User: The target is the bacterial endoribonuclease YoeB: MKKIAFEPEAFEQLGLWTIEDKKIFKKILELIKDIQREPFSGIGKPEALKYELQGYWSRRITDEHRLVYKVEEDLIIILSCKYHYE

The starting nanobody, numbered sequentially along its chain, is: EVQLVESGGGLVQPGGSLRLSCAASGFTFSSNLMYWVRQAPGKGLEWVSEISSSGGYIKYPDSVKGRFTISRDNAKNTLYLQMNSLRPEDTAVYYCAKLRVTRGSVGLDYRGQGTLVTVSS

This is the structural model for those sequences.
């Protein structure tokens, strides 16, 4: 299985979910396990991002929140697991 | 508020070099993967480079690999792009960017005015 790496902001977001909403925290863990099994298909409606984000993928945590990740040969990099207000 | 201010562009002859800078504020720069993107006249945005928060992971598309070098100084909240062996097709407005995840949407945040690079004899 590929190793999981978090960018620091994404790791901070994951930690905040343990306080703000444990169901979302558990969903993120479920999604990460599914990404390790099959990075490009599975639960959460995997979507390949385009143009300036080519090579990145997203999965739906909820209607509003996305798990954004990139797949490398030996590594899955998590870049975000919480949306920010505009 | 996220602010990204690019500088260092100009007019240069083919084969020349330029160093771009991006001053960042309004977010934790050292915790974010950063990007350079560019937009040639009449064209869409093109990814040019990315660098992880620590600087340990760096990627380039084939079009610039070996000619461009991305770097960062987390103590100064500054991103750099060293551009060597410039070609006319590198002519574009260059922007630095970070990942932007908003309600139901994922994109890049490139809110600066950019810096114009013109490569012409």
């Amino acid at each position: 299985m590929k190793k999981i790496a978090f960018e620091p902001e994404a790791f901070e977001q994951l930690g905040l979910w343990t306080i703000e909403d444990k169901k979302i925290f558990k969903k993120i863990l479920e999604l990460i396990k599914d990404i390790q099994r099959e990075p490009f298909s599975g639960i959460g409606k995997p979507e390949a991002l385009k143009y300036e984000l080519q090579g990145y993928w997203s999965r739906r945590i909820t209607d509003e929140h996305r798990l954004v990740y990139k797949v490398e040969e030996d590594l899955i990099i998590i870049l975000s697991c919480k949306y920010h207000y505009e | 508020e996220v602010q990204l201010v690019e500088s260092g562009g100009g007019l240069v002859q083919p084969g020349g070099s330029l160093r771009l800078s991006c001053a960042a504020s309004g977010f934790t720069f050292s915790s974010n993967l950063m990007y350079w993107v560019r937009q040639a006249p009449g064209k869409g945005l093109e990814w040019v480079s990315e660098i992880s928060s620590s600087g340990g992971y760096i990627k380039y598309p084939d079009s610039v690999k070996g000619r461009f070098t991305i770097s960062r100084d987390n103590a100064k909240n500054t991103l750099y792009l060293q551009m060597n062996s410039l070609r006319p097709e590198d002519t574009a407005v260059y922007y630095c960017a970070k990942l932007r995840v908003t309600r139901g949407s994922v994109g890049l945040d490139y809110r600066g005015q950019g810096t114009l690079v013109t490569v012409s004899s």

Advisor: Nothing here is measured in a lab; every structure and outcome is a computed prediction.

User: Before I put Ser53→Lys/Val101→Gln/Arg103→Lys on the nanobody order sheet, tell me: does it hurt predicted binding?

Advisor: Ser53 sits in the binder's CDR2 loop and the other two in CDR3. Their contacts are unknown because the starting design has no reliable pose. Yes, predicted binding suffers. The mutant is not placed reliably either, and no single mutation can be blamed. The start remains the template, the best design so far, on which each new one is built.

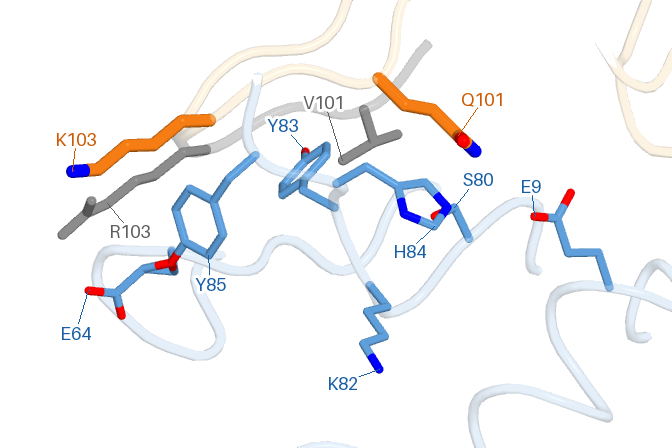
Val101→Gln/Arg103→Lys near target Tyr83 and His84, with old side chains gray, new ones orange and target residues blue. The close-ups each come from a single predicted structure, whose polar contacts are dashed; a bond that most other predictions lack is treated as absent in the text.

User: True or false: Lys59→Tyr, in CDR2, would boost the binder's predicted affinity.

Advisor: False; computed affinity goes down. An aromatic ring replaces a flexible, positive side chain, so the charge may matter, though there are no trustworthy contacts to confirm it.

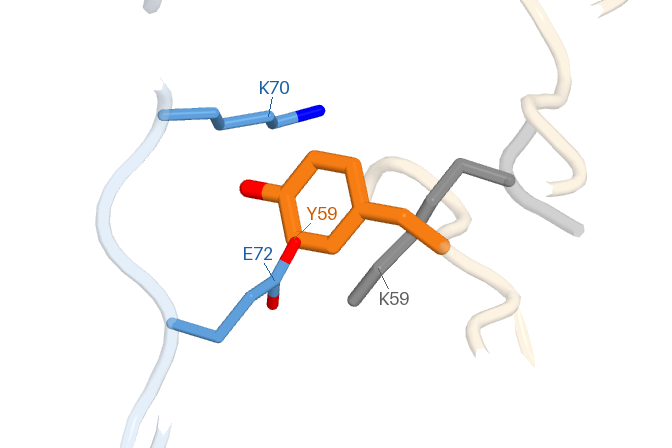
Lys59→Tyr with target Lys70 and Glu72.

User: Does Tyr57→Phe, also in CDR2, strengthen the binder's modelled hold on the target?

Advisor: No, predicted binding stays roughly where it was, and the template keeps tyrosine. Phenylalanine preserves the ring and drops the hydroxyl, which seems dispensable while the pose is unsettled.

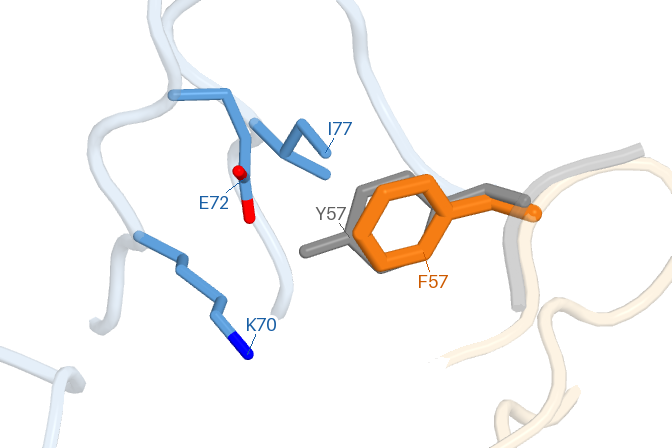
Tyr57→Phe with target Lys70, Glu72 and Ile77.

User: Can you tell me whether Lys59→Leu improves or worsens predicted binding?

Advisor: It worsens the prediction, again without a dependable pose. Leucine and tyrosine differ in shape but both remove the positive charge, which suggests that charge is what lysine contributes.

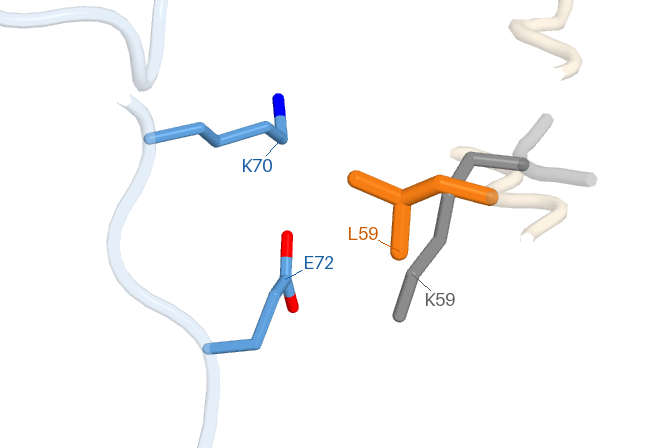
Lys59→Leu with target Lys70 and Glu72.

User: True or false: Asn32→Tyr/Glu50→Leu/Val101→Thr, one mutation in each CDR, strengthens predicted binding.

Advisor: False; modelled binding gets weaker. The design adds bulk in CDR1, removes a negative charge in CDR2 and makes CDR3 more polar. Its placement is uncertain, and these effects cannot be separated.

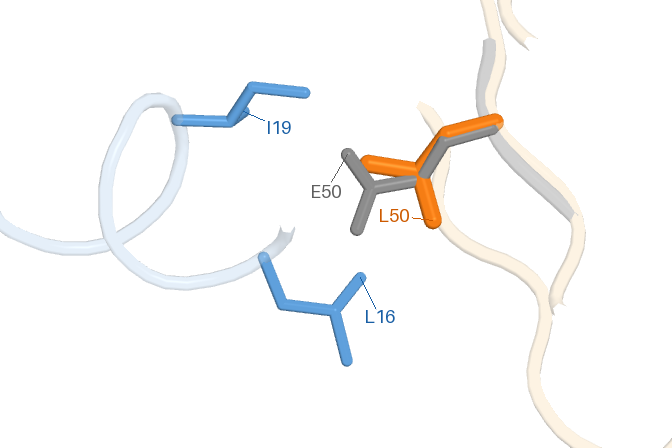
Glu50→Leu with target Leu16 and Ile19, the old binder laid onto the new pose.

User: Before I order Leu99→Val, in CDR3, is it expected to hurt binding?

Advisor: Yes, binding is predicted to suffer. Valine is still hydrophobic but shorter, so lost reach is a possible cause, with no reliable contacts to check it against.

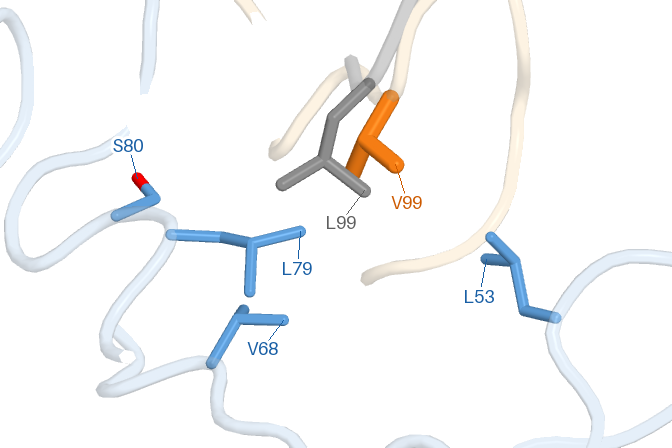
Leu99→Val with target Leu53, Val68 and Leu79.

User: True or false: Glu50→Arg, in CDR2, would boost computed affinity.

Advisor: False; predicted affinity drops. The pose stays unresolved, but arginine reverses the charge and adds length. A preference for glutamate would also fit the earlier design that carries leucine here.

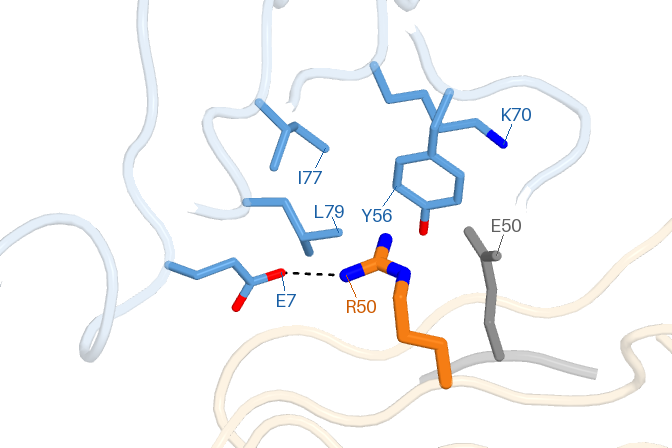
Glu50→Arg with target Glu7, Tyr56 and Lys70.

User: Does Tyr57→Pro strengthen the predicted grip?

Advisor: No, modelled binding gets weaker, with no credible pose to explain it. Since phenylalanine is tolerated, the likely cost is losing the aromatic ring or constraining the CDR2 backbone with proline. The starting design is still the template.

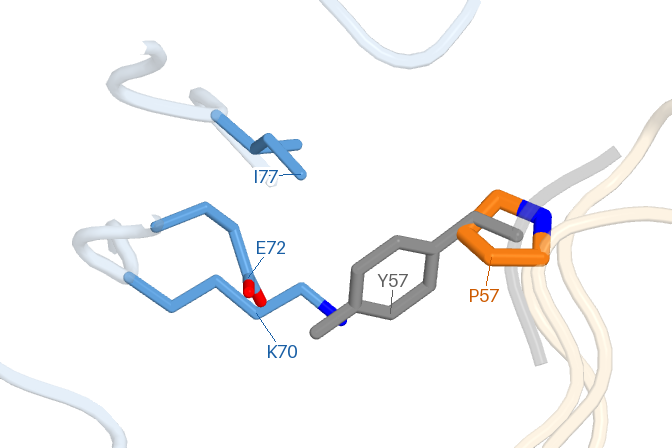
Tyr57→Pro with target Lys70, Glu72 and Ile77.

User: Can you tell me whether Val106→Ile, in CDR3, improves or worsens predicted binding?

Advisor: It improves the prediction, and the binder now takes a defined pose. Ile106 rests against target Leu49, Arg66 and Val68. Isoleucine keeps valine's branching and adds one carbon, which probably fills this largely hydrophobic patch better. This design becomes the template.

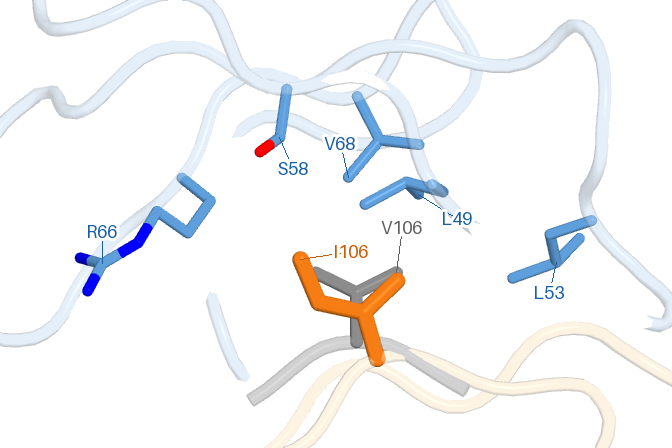
Val106→Ile with target Leu49, Arg66 and Val68.

User: True or false: Leu33→Arg/Val101→Gln/Leu108→Lys strengthens modelled binding.

Advisor: In CDR1, Leu33 lies against target Glu7 and Leu79, with a backbone hydrogen bond to Glu7. In CDR3, Val101 touches target Tyr83 and pairs backbones with His84, while binder Leu108 meets target Glu52 and Leu53.

The statement is false; predicted binding gets far weaker, and the defined pose is lost. Three hydrophobic side chains become polar or charged, and nearby target glutamates apparently do not compensate for the lost packing. Each mutation's share is unknown.

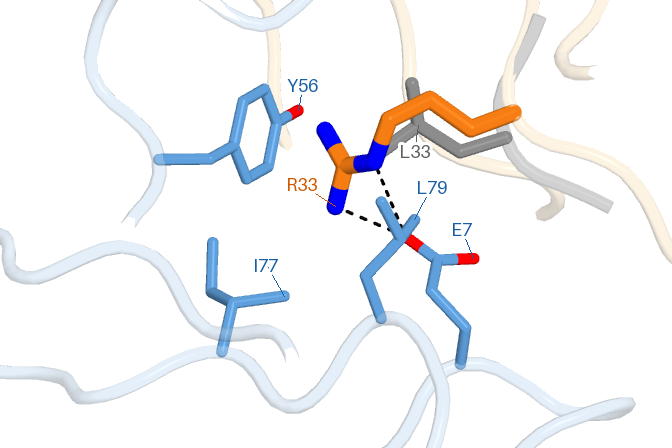
Leu33→Arg with target Glu7, Tyr56 and Leu79.

User: Before Asn32→Tyr/Tyr57→Trp/Thr102→Ser goes on the order sheet, does it hurt predicted binding?

Advisor: Asn32 only grazes target Glu7 and Glu9, and Thr102, in CDR3, brushes target Tyr83, His84 and Glu86. Binder Tyr57 hydrogen-bonds to target Lys70 and Glu72 and leans on Glu72 and Ile77.

Yes, predicted binding suffers badly, and the binder can no longer be placed with confidence. The larger side chains at 32 and 57 may crowd the interface, though neither is isolated here.

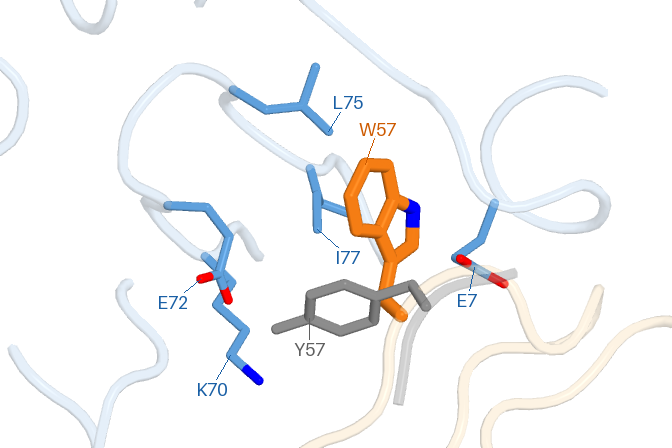
Tyr57→Trp with target Lys70, Glu72 and Ile77.

User: True or false: Asn32→His/Val101→Ile/Ile106→Val would boost expected affinity.

Advisor: Asn32 skims target Glu7 and Glu9, Val101 engages target Tyr83 and His84, and Ile106 covers target Leu49, Arg66 and Val68.

That is false; computed affinity goes down and the pose becomes uncertain. Undoing the helpful isoleucine at 106 could be explanation enough, although added bulk at 32 and 101 may contribute. The template keeps Ile106.

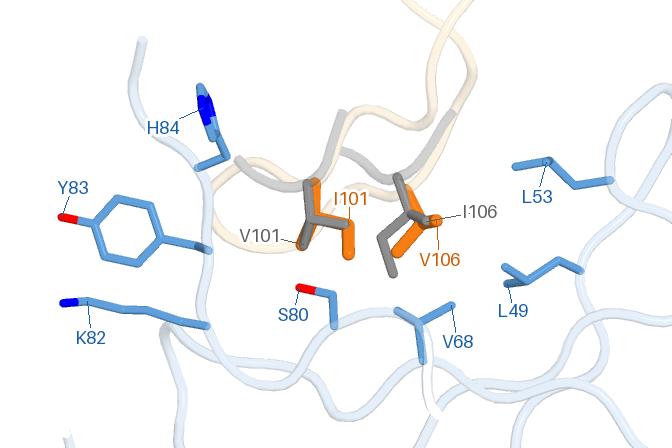
Val101→Ile/Ile106→Val with target Leu49, Val68, Tyr83 and His84.

User: Does Ser31→Ala/Leu33→Met/Thr102→Ser strengthen the modelled hold?

Advisor: Ser31, in CDR1, touches target Pro8 and shares a backbone-to-backbone hydrogen bond with Glu9. Leu33 sits against target Glu7 and Leu79, and Thr102 hardly reaches target Tyr83, His84 and Glu86.

Yes, predicted binding strengthens greatly, making this the template. Ala31 keeps serine's contacts and adds packing against target Glu9, Met33 keeps leucine's contacts, and Ser102 settles onto target Tyr83. Elsewhere, binder Asn32 gains a hydrogen bond to target Glu9, and binder Val101 reaches target Val68. These modest changes probably let both loops seat more closely, but the credit belongs to the set.

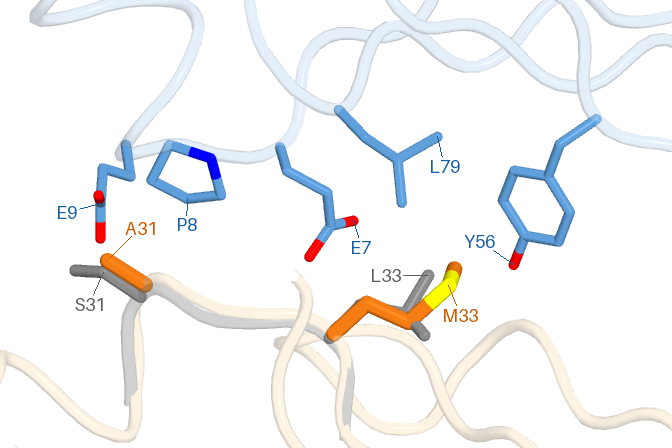
Ser31→Ala/Leu33→Met with target Glu7, Pro8, Glu9 and Leu79.

User: Can you tell me whether Val101→Met improves or worsens predicted binding?

Advisor: Val101 now packs against target Val68 and holds the backbone hydrogen bond with His84. Methionine worsens predicted binding, so valine stays.

Met101 touches target Arg66, Ser80, Lys82 and Tyr83, and binder Leu108 gains a backbone hydrogen bond to target Glu52, but both of valine's interactions disappear. The longer side chain probably shifts the loop out of its backbone pairing, a loss that touching more residues does not repay.

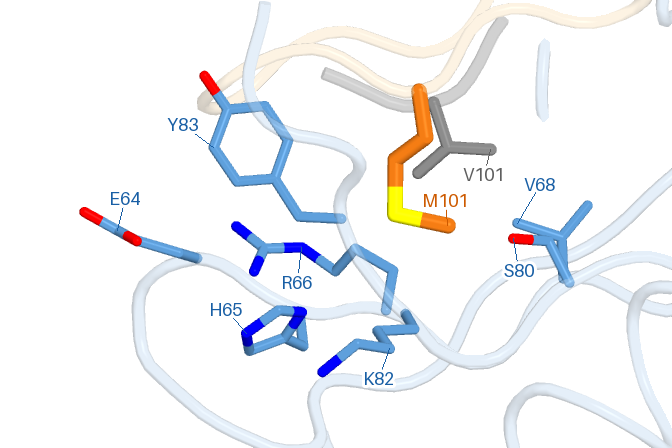
Val101→Met with target Arg66, Val68, Ser80, Lys82 and Tyr83.

User: True or false: Ser53→Gly/Leu99→Pro/Arg100→Leu strengthens computed binding.

Advisor: Ser53 makes backbone and side-chain hydrogen bonds to target Glu7 and touches Pro8. In CDR3, Leu99 nestles against target Leu53 and Leu79, and Arg100 forms a salt bridge with target Glu86.

It is false; predicted binding gets far weaker, and no reliable pose remains. The design removes a hydroxyl, a hydrophobic contact and a charge, while glycine and proline alter loop flexibility. Any of these could be responsible.

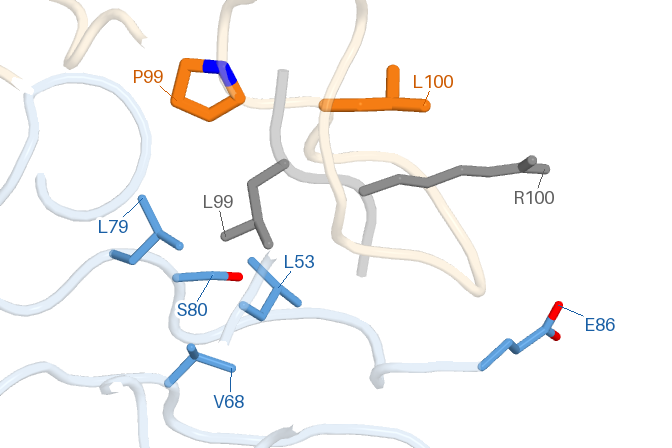
Leu99→Pro/Arg100→Leu with target Leu53, Leu79 and Glu86.

User: Before I order Asn32→Gly, tell me: is it predicted to hurt binding?

Advisor: In the template, Asn32 hydrogen-bonds to target Glu9 and packs against it. No, the mutation actually helps predicted binding, and it joins the template.

Gly32 has only glancing contact with target Glu7 and Glu9. Binder Ala31 also loses its packing against target Pro8, as does binder Met33 against target Glu7, so the contacts do not explain the gain. Glycine may let CDR1 adopt a less strained shape.

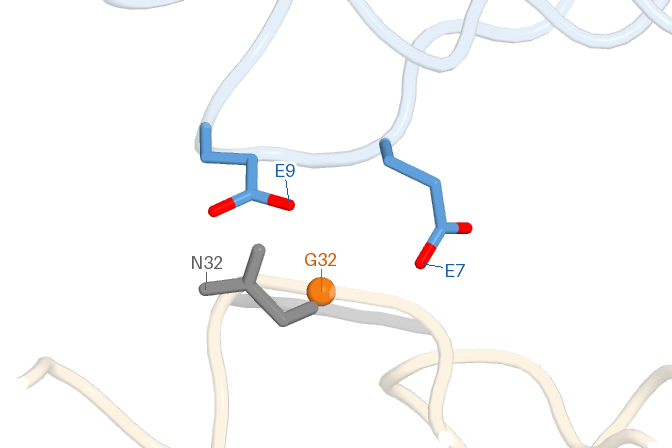
Asn32→Gly with target Glu7 and Glu9.

User: True or false: Ser53→Val would boost predicted affinity.

Advisor: Ser53 still hydrogen-bonds to target Glu7 and rests against Pro8. The claim is false; computed affinity falls sharply, and the template keeps serine.

Val53 retains the contact with target Pro8 but loses the hydrogen bonds to Glu7. Valine has no hydroxyl to offer a carboxylate, and its branch may push the backbone away. A need for that hydroxyl also fits the earlier design containing Gly53.

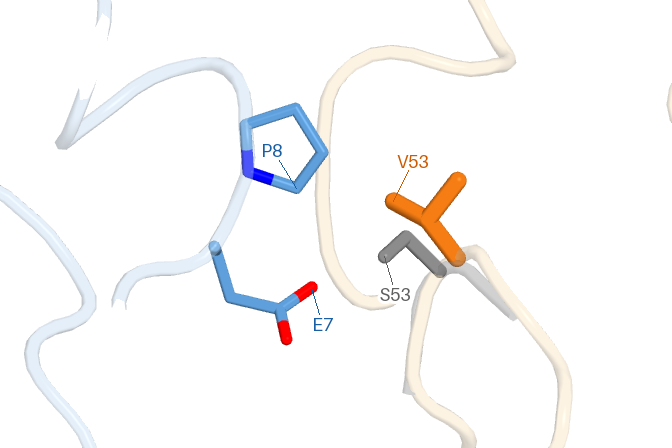
Ser53→Val with target Glu7 and Pro8.

User: Which design is best overall?

Advisor: The one carrying Ser31→Ala/Asn32→Gly/Leu33→Met/Thr102→Ser/Val106→Ile: EVQLVESGGGLVQPGGSLRLSCAASGFTFSAGMMYWVRQAPGKGLEWVSEISSSGGYIKYPDSVKGRFTISRDNAKNTLYLQMNSLRPEDTAVYYCAKLRVSRGSIGLDYRGQGTLVTVSS

It is predicted to bind far better than the start, with moderate confidence in the modelled interface.

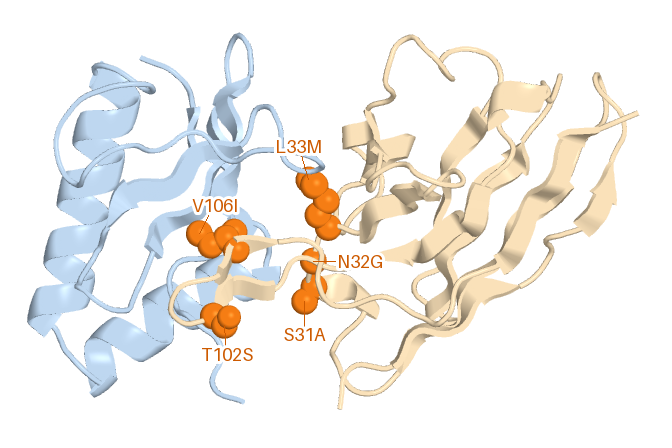
The whole final complex, with the target pale blue, the binder pale orange and side chains that differ from the start as orange spheres.

User: What does this target want from a binder?

Advisor: In CDR3, the predictions favor hydrophobic side chains of well-matched size. Ile106 covers target Leu49, Arg66 and Val68, Leu99 meets target Leu53 and Leu79, and Leu108 lies on target Glu52 and Leu53. Compact Val101 touches target Val68 and Tyr83 while preserving the backbone pairing with His84.

Along target Glu7 to Glu9, they favor small binder residues and hydrogen bonds, particularly glycine at 32 and serine at 53. Binder Ala31 and Met33 make backbone hydrogen bonds here, though their benefit is seen only together with Ser102. Binder Lys98 adds a salt bridge to target Glu9.

In CDR2, they favor complementary charges beside an aromatic ring. In the final model, Glu50 pairs with target Lys70, Lys59 pairs with target Glu72, and Tyr57 hydrogen-bonds to both partners, which plausibly explains the early losses at these positions. Binder Tyr35 and Glu50 also hydrogen-bond to target Tyr56.

The predictions argue against reversing the charge at binder position 50 or removing it at 59, shortening 99 or 106, and placing valine at 53, proline at 57 or methionine at 101. Rings at 32 and charges at 33 or 108 also look best avoided, though that evidence comes only from combined mutations.